# An antibody Fv against the helical face of TrmB

A lone tyrosine, the only aromatic residue at the site, sits among the helices and charged side chains of our target, the sugar-specific transcriptional regulator TrmB from Halobacteria. All structures and binding effects described here are computed, and none has been measured.

Target sequence: MQRPIQSNSPSGTGLSTMPADLESPRAKLVYLYLSTQGDASITDLQNGLEMKKLSLYSILGTLRERGLVDQDAERYRIA

Starting Fv: VH: EVQLVQSGPELKKPGASVKVSCKASGYTSTYFVANWVRQAPGQGLEWMGWIVSDPIDITYADDFKGRFVFSLDTSVSTAYLQISSLKAEDTAVYYCERIDEDNNWGQGTLVTVSS VL: DIQVTQSPSSLSASVGDRVTITCITSTDVSGDWNWYQQKPGKVPKLLISGDSDLQPGVPSRFSGSGSGTDFTLTISSLQPEDVATYYCLQLGDGDLTFGQGTKVEIK

Predicted starting complex, target first:
């Protein structure tokens, strides 16, 4: 379902390209999930990826600091 | 590189309060995720809880619900741990651990509670 | 309340030996574990995050694995600089628990 994706993702295919220097497999998985789902809450990520909150907070923190993910209220999305 | 610098050692009497700071130097983001970890002299590590800045999530381990309060001042990238009604068994080194790809620990703050 | 039992509490091994440290939980948690190293007089250092994500700069002789209630840190060939106390941290949803620690020494 592509209509829920009202994202400001980079142009092209409507999916963001994974950064080449993102080395952690779990960080790649979070990035890919957000690229395909549009946005997600922490709970969505926990359920969709079966990852614990601390791991997700750590990964999302790193992704935000690198400018790869934005957050609006309780939702994370590709920047 | 981000470094975590904690406030200096504290000597307190039972019943007093203490506030430990943990400042992330070289870091300008408003996003802050940290564990607080305690280590009593000669003992193992003990998870006290975490603080997440945005959206705010402050979670305490069961043994630390009550007298222990985490807070954050994002304008100065500093997390705080306040301990009230200090007891002798609160004597420990208190660490902040920033949770990200690089994972950094503060140098620890020794709090000594002695009558 | 999840209980974590880390074993052994201490061990002594020769340089080059394979060393195994195990953490066991009281309940089956699908899980994420962190492993930490604390050298004498130093602050702890994260070695492995989640199941098996080796942190930057950590030698490849360190690895983590596990399933169900049983999680293991392995040092494939013990080196003198690995003398330390090692801790697991079980990652629950808001209830994290450290193991009691394993002191590793060289014979």
């Amino acid at each position: 379902m592509q209509r829920p994706i009202q994202s400001n993702s980079p142009s092209g295919t409507g999916l963001s390209t994974m950064p080449a220097d993102l080395e952690s497999p779990r960080a790649k998985l979070v990035y890919l999930y957000l690229s395909t789902q549009g946005d997600a809450s922490i709970t969505d990520l926990q359920n969709g990826l079966e990852m614990k909150k601390l791991s997700l907070y750590s990964i999302l923190g790193t992704l935000r600091e690198r400018g790869l993910v934005d957050q609006d209220a309780e939702r994370y999305r590709i920047a | 590189e981000v470094q975590l610098v904690q406030s200096g050692p504290e000597l307190k009497k039972p019943g007093a309060s203490v506030k430990v700071s943990c400042k992330a130097s070289g870091y300008t983001s408003t996003y802050f995720v940290a564990n607080w970890v305690r280590q009593a002299p000669g003992q193992g590590l003990e998870w006290m809880g975490w603080i997440v800045s945005d959206p705010i999530d402050i979670t305490y381990a069961d043994d630390f619900k009550g007298r222990f309060v985490f807070s954050l001042d994002t304008s100065v990238s500093t997390a705080y741990l306040q301990i009230s009604s200090l007891k002798a068994e609160d004597t420990a080194v208190y660490y902040c651990e920033r949770i990200d790809e690089d994972n950094n620990w503060g140098q620890g703050t020794l709090v000594t509670v002695s009558s | 309340d999840i209980q974590v039992t880390q074993s052994p509490s201490s061990l002594s091994a020769s340089v080059g030996d394979r060393v195994t440290i195990t953490c066991i939980t009281s309940t089956d948690v699908s899980g994420d574990w962190n492993w930490y190293q604390q050298k004498p007089g130093k602050v702890p250092k994260l070695l492995i995050s989640g199941d098996s994500d080796l942190q930057p700069g950590v030698p490849s002789r360190f690895s983590g694995s596990g399933s169900g209630t049983d999680f293991t840190l392995t040092i494939s060939s013990l080196q003198p600089e690995d003398v330390a106390t090692y801790y697991c941290l079980q990652l629950g949803d808001g209830d994290l628990t450290f193991g009691q620690g394993t002191k590793v020494e060289i014979k």

Numbering runs sequentially along each chain. Antibody residues are marked heavy or light, and unmarked residues belong to the target. That tyrosine, Tyr57, meets heavy Val33, Trp50, Val52 and Asp57. Each candidate is built on the current lead, initially the starting Fv, and compared with it.

## Across the footprint

The first candidate combines heavy Y27R, heavy Y31L and light D93Q. Heavy Tyr27 grazes Glu65, heavy Tyr31 rests against Gly61 and Arg64, and light Asp93 hydrogen-bonds to Gln46 and the Lys53 backbone. It ranks far lower. No reliable pose emerges, so the cost cannot be divided among the substitutions.

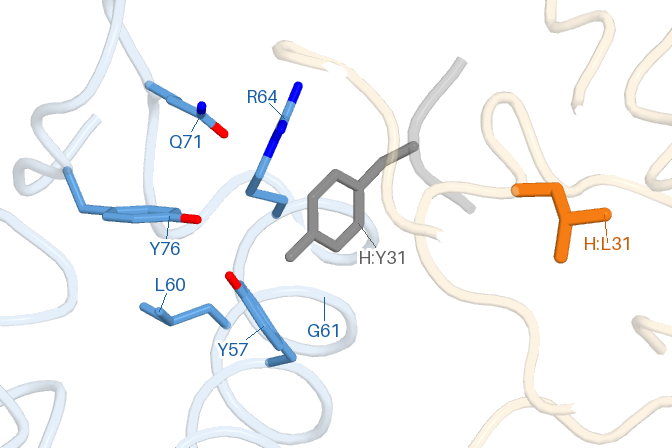
Heavy Y31L overlaid on the earlier pose near Gly61 and Arg64, with the old side chain gray, the new one orange and target residues blue. Throughout, dashed lines are the polar contacts of just the one model drawn; the description keeps to bonds found in a majority of the models.

In heavy CDR3, I99R and D100S replace an isoleucine touching Leu54 and Ser58 and an aspartate close to the like-charged Glu65. The ranking is essentially unchanged, and the lead stays. Heavy Arg99 keeps Ser58 but loses Leu54, perhaps offsetting any relief from removing the acid.

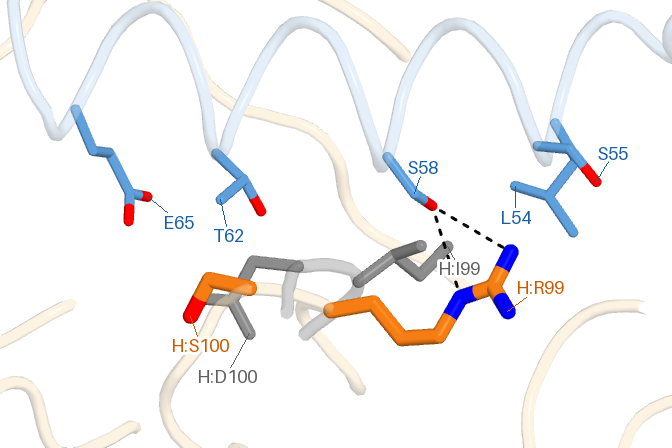
Heavy I99R and D100S beside Leu54, Ser58, Thr62 and Glu65.

Heavy S29D changes a serine at the fringe of Glu65, while light L96K changes a leucine lying against Leu54. The pair is expected to hurt. The pose is uncertain, though an acid beside Glu65 and a charge on a hydrophobic contact are both plausible liabilities.

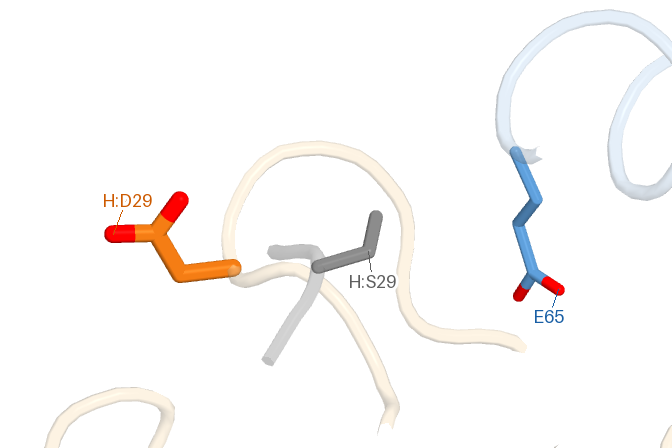
Heavy S29D overlaid on the earlier pose near Glu65.

Next come heavy D54Y, heavy D100S and light L91W. Heavy Asp54 forms a salt bridge with Arg64 and backbone hydrogen bonds with Arg64 and Gln71, heavy Asp100 neighbors Glu65, and light Leu91 contacts Lys52. This candidate is predicted to bind much more weakly. The new rings may be too bulky, but there is no dependable pose to check.

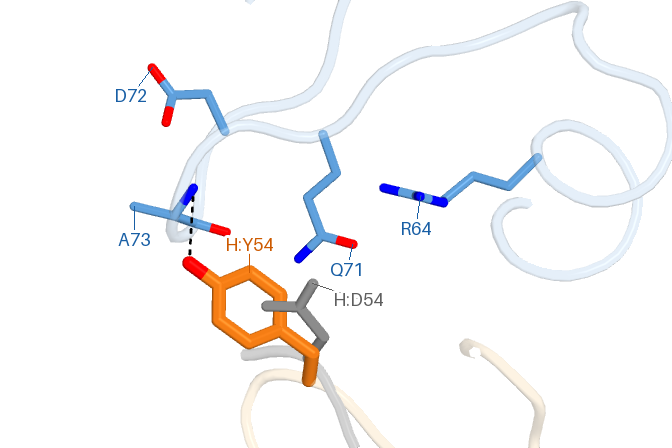
Heavy D54Y with Arg64, Gln71, Asp72 and Ala73.

Light D32T and D93S alter two acids. Light Asp32 pairs with Arg26, leans on Lys52 and hydrogen-bonds to Ser55, while light Asp93 engages Gln46 and Lys53. The modelled interface deteriorates sharply. Its geometry is unresolved, but short neutral side chains probably suit this basic patch poorly.

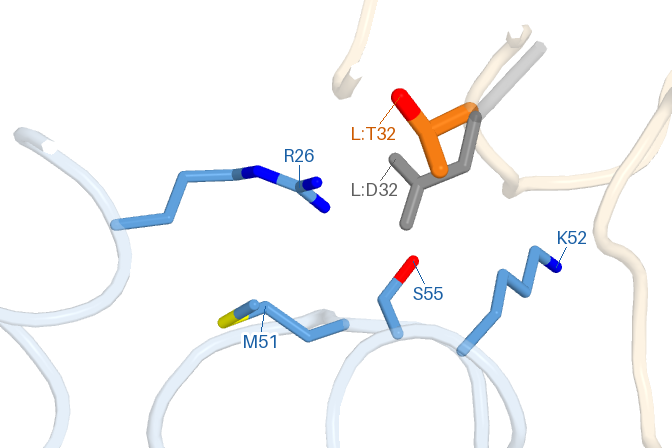
Light D32T overlaid on the earlier pose near Arg26, Lys52 and Ser55.

Heavy V33A, D54N and D57L take us to the tyrosine. Heavy Val33 and Asp57 both touch Tyr57, the aspartate also through a hydrogen bond, and heavy Asp54 holds Arg64 and Gln71. Together they are predicted to destabilize the complex severely. Disturbing the cradle around Tyr57 is a possible cause, although no trustworthy pose confirms it.

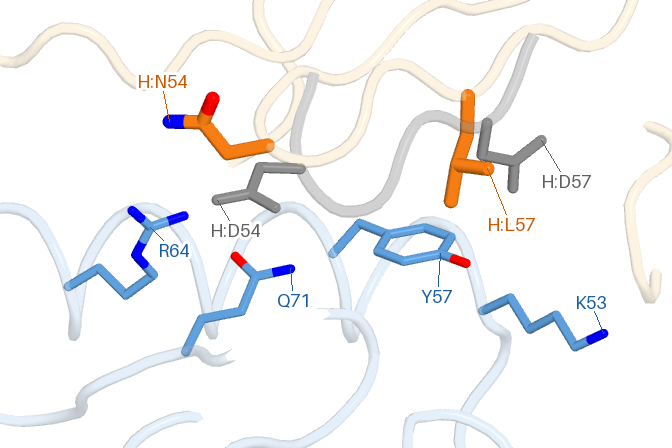
Heavy D54N and D57L with Lys53, Tyr57, Arg64 and Gln71.

## The Thr62 surface and the basic patch

Heavy E101L arrives with light D53E and G92D. Heavy Glu101 pairs with Arg66 and meets Thr62 through packing and a backbone hydrogen bond. Light Asp53 pairs with Arg26, and light Gly92 has no stable partner. The candidate ranks higher and becomes the current lead.

Heavy Leu101 keeps the Thr62 contacts. Light Glu53 retains its salt bridge and now reaches Ser24, Pro25 and the Arg26 backbone, while light Asp92 pairs with Lys52. These additions seem to outweigh the lost salt bridges to Arg66 and Arg64, though no substitution can be credited alone.

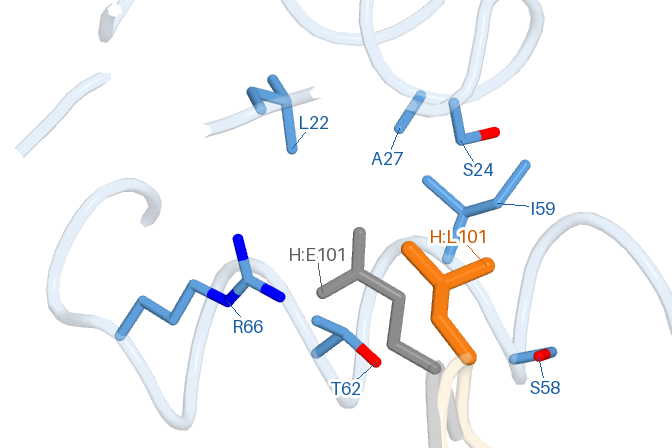
Heavy E101L among Ser24, Ile59, Thr62 and Arg66.

Heavy D102E lengthens an acid that only brushes Arg66. It makes no appreciable difference to the ranking and is not kept. The glutamate finds no lasting partner, suggesting a peripheral position.

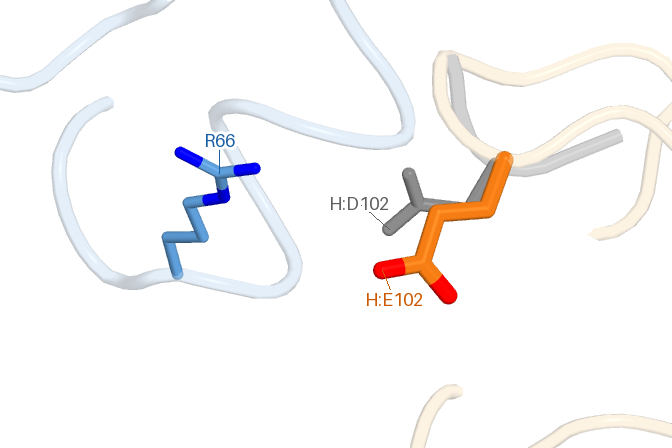
Heavy D102E near Arg66.

Light D32E and L91I modify the aspartate that engages Arg26 and Ser55 and the leucine against Lys52. Predicted binding is tighter, and both carry forward. Light Glu32 preserves the old interactions while also lying along Lys52 and hydrogen-bonding to its backbone. Light Ile91 touches both Lys52 and Leu54. The acid's extra reach and the isoleucine's different branching could each contribute.

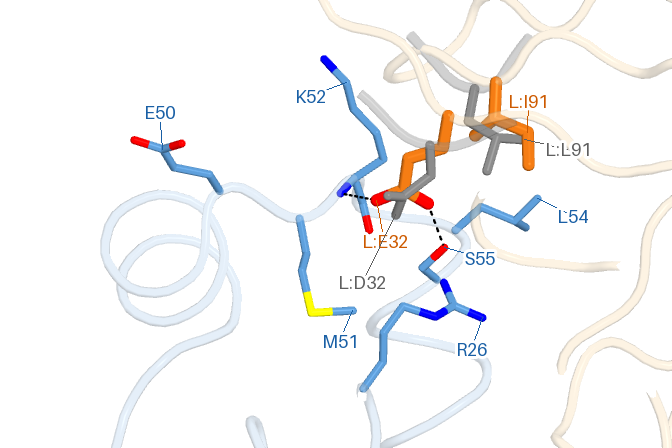
Light D32E and L91I with Arg26, Lys52, Leu54 and Ser55.

Light S30T and E53S replace a serine whose backbone hydrogen-bonds to Lys52 and the glutamate spanning Ser24 to Arg26. The result ranks far below the current lead. Light Thr30 only skims Lys52, and light Ser53 loses steady contact altogether. Serine has neither the charge nor the length of glutamate, which probably explains much of the drop.

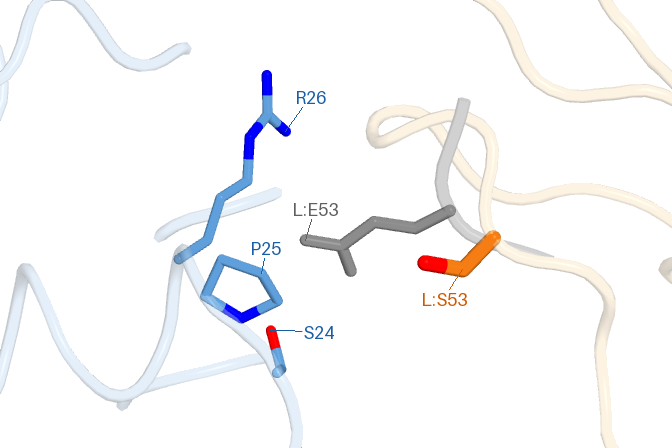
Light E53S beside Ser24, Pro25 and Arg26.

## The CDR1 loops and the edges of the site

Heavy S29F, heavy I99A and light S30G change residues that respectively graze Glu65, contact Leu54 and hydrogen-bond to Lys52. The modelled interface improves, giving a new lead. Heavy Phe29 makes no steady target contact, heavy Ala99 still meets Leu54, and light Gly30 sits loosely by Lys52. Nearby, heavy Thr28 gains a backbone hydrogen bond to Glu65, heavy Tyr31 shifts onto Glu65, and heavy Phe32 settles against Gly61. The benefit may therefore be indirect, through a reseating of heavy CDR1.

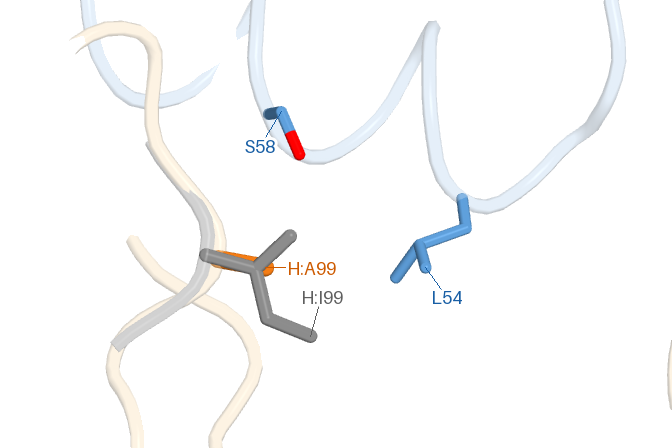
Heavy I99A beside Leu54 and Ser58.

Heavy Y27W enlarges a ring that makes only glancing contact with Glu65. On its own, it is predicted to destabilize the complex greatly. The tryptophan does lie against Glu65, but heavy Thr28 loses its hydrogen bonds to that residue and heavy Tyr31 loses contact with it. The original tyrosine may matter mainly for positioning its loop.

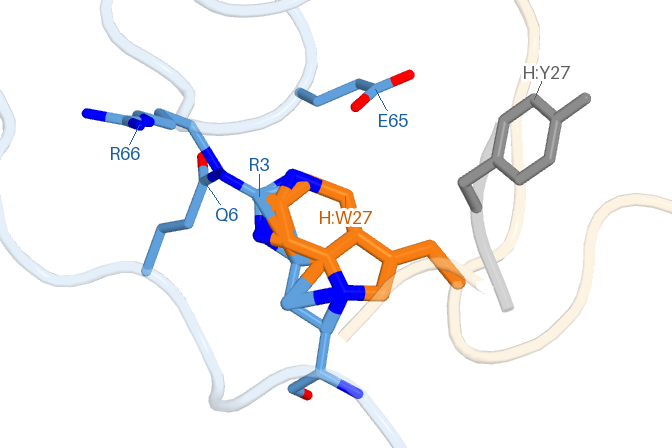
Heavy Y27W with Arg3, Gln6, Glu65 and Arg66.

Heavy Y27H is paired with light P56H, where the proline just reaches Glu23 and the tyrosine just reaches Glu65. This combination ranks lower. Heavy His27 remains marginal, and light His56 has no stable partner. Heavy Thr28 again lets go of Glu65, and heavy Phe32 leaves Gly61, consistent with a disturbed loop.

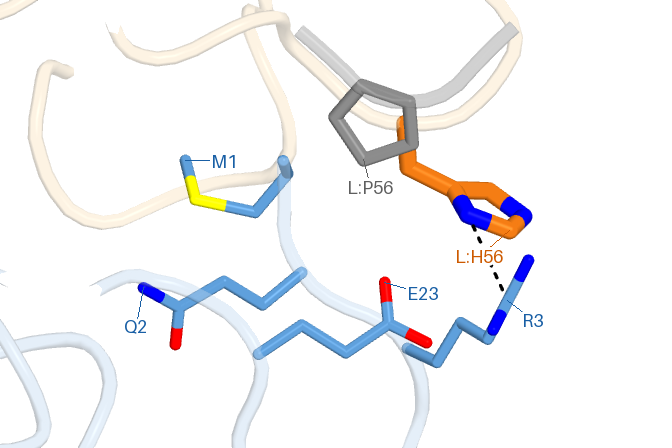
Light P56H near Glu23 and the target's N-terminal residues.

Heavy Y27E, light S49Y and light E53D alter the tyrosine by Glu65, a framework serine hydrogen-bonded to Arg26, and the glutamate along Ser24 to Arg26. They are expected to hurt badly. None of the new residues holds the target, and heavy Phe32 comes away from Gly61, Thr62 and Glu65. Aspartate at light 53 paired with Arg26 in the starting Fv, so shortening alone may not explain its disengagement; the nearby new tyrosine could interfere.

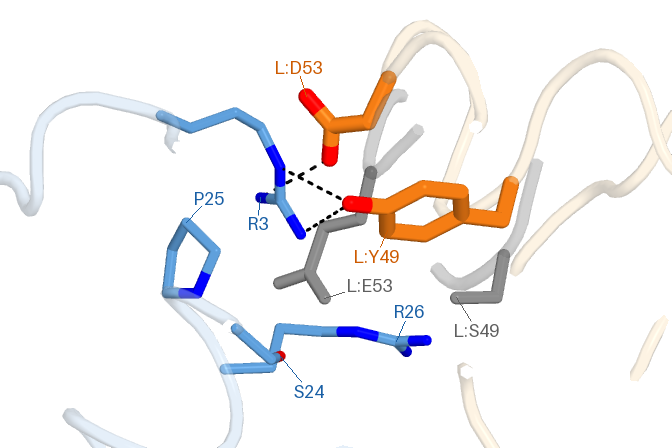
Light E53D and S49Y with Ser24, Pro25 and Arg26.

Light G30L and E32L replace the glycine beside Lys52 and the glutamate linking Arg26, Lys52 and Ser55. The candidate is predicted to bind more weakly. Light Leu30 has no steady contact, and light Leu32 merely brushes Arg26. Light Ser49 and Glu53 also lose hydrogen bonds, suggesting that the surrounding polar network loosens.

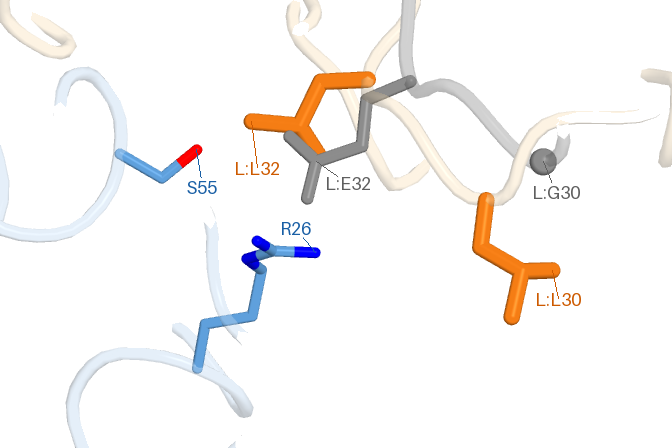
Light E32L and G30L near Arg26 and Ser55, with the old binder overlaid on the new pose.

Heavy Y27L puts an aliphatic side chain in place of the ring bordering Glu65. The modelled interface deteriorates. The leucine makes no lasting contact, and heavy Thr28 and Tyr31 both release Glu65. With larger and smaller replacements disrupting the same contacts, the loop appears to depend on tyrosine's particular shape.

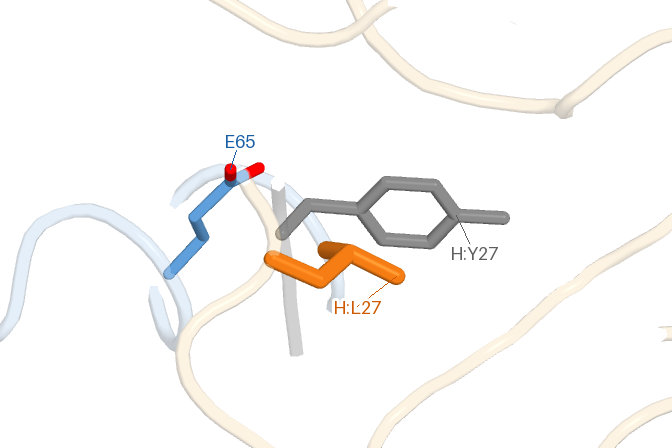
Heavy Y27L near Glu65.

## Heavy CDR3 and light CDR1

Heavy D100A trims an aspartate that now lightly touches Ser58 and Thr62. It is predicted to stabilize the complex, and the candidate takes the lead. The alanine is just as marginal a contact, but heavy Leu101 gains Ser24 and heavy Trp50 regains Tyr57, while light Leu96 leaves Leu54. Removing an unpaired charge probably lowers the cost of burying the loop. Serine here gave no gain earlier, but it never came alone.

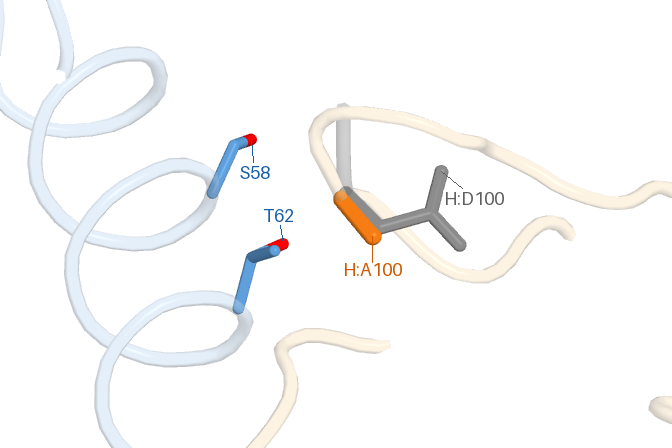
Heavy D100A beside Ser58 and Thr62.

Light E32L by itself replaces the glutamate that pairs with Arg26 and hydrogen-bonds to Ser55 and the Lys52 backbone. It ranks far lower. Leucine keeps the packing against Lys52 but none of the polar bonds, and heavy Leu101 loses contacts with Ser24, Ile59 and Thr62. The carboxylate seems to anchor the wider pose, which also fits the earlier candidates carrying threonine or leucine here.

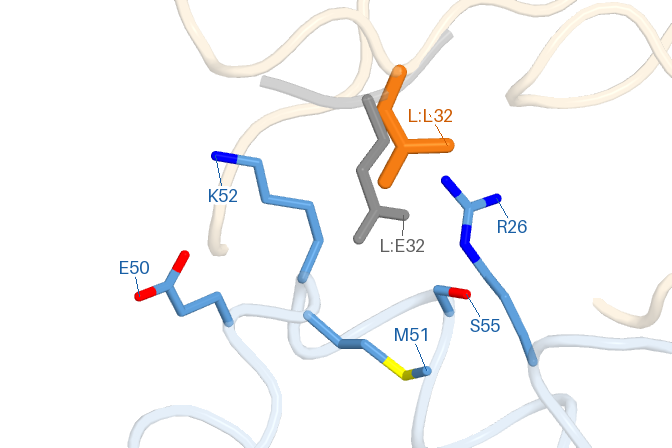
Light E32L with Arg26, Lys52 and Ser55.

## What the TrmB surface asks for

The best design is the heavy D100A candidate, which ranks far above the start and has a confidently predicted interface. It carries heavy S29F, I99A, D100A and E101L, with light S30G, D32E, D53E, L91I and G92D.

Final Fv: VH: EVQLVQSGPELKKPGASVKVSCKASGYTFTYFVANWVRQAPGQGLEWMGWIVSDPIDITYADDFKGRFVFSLDTSVSTAYLQISSLKAEDTAVYYCERAALDNNWGQGTLVTVSS VL: DIQVTQSPSSLSASVGDRVTITCITSTDVGGEWNWYQQKPGKVPKLLISGDSELQPGVPSRFSGSGSGTDFTLTISSLQPEDVATYYCLQIDDGDLTFGQGTKVEIK

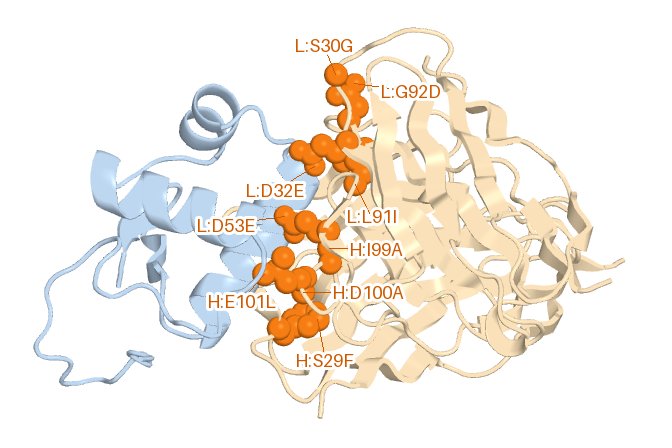
The final complex, with the target pale blue, the binder pale orange and side chains that differ from the start as orange spheres.

The predictions favor an acidic light chain facing Arg26 and Lys52, with glutamates at light 32 and 53 for charge and reach, and aspartates at light 92 and 93. Light Glu32 has the most direct support, since the other positions changed only in combinations.

On the heavy chain, they favor keeping Val33, Trp50, Val52 and Asp57 around the target's Tyr57. Along the helix bearing Ser58 and Thr62, they favor small neutral residues at heavy 99 and 100 and a leucine at heavy 101. Heavy Tyr27 appears to position heavy Thr28, Tyr31 and Phe32 around Glu65.

They argue against removing the light-chain carboxylates, leaving an unpaired acid at heavy 100, or replacing heavy Tyr27 just because it has so little contact with the target.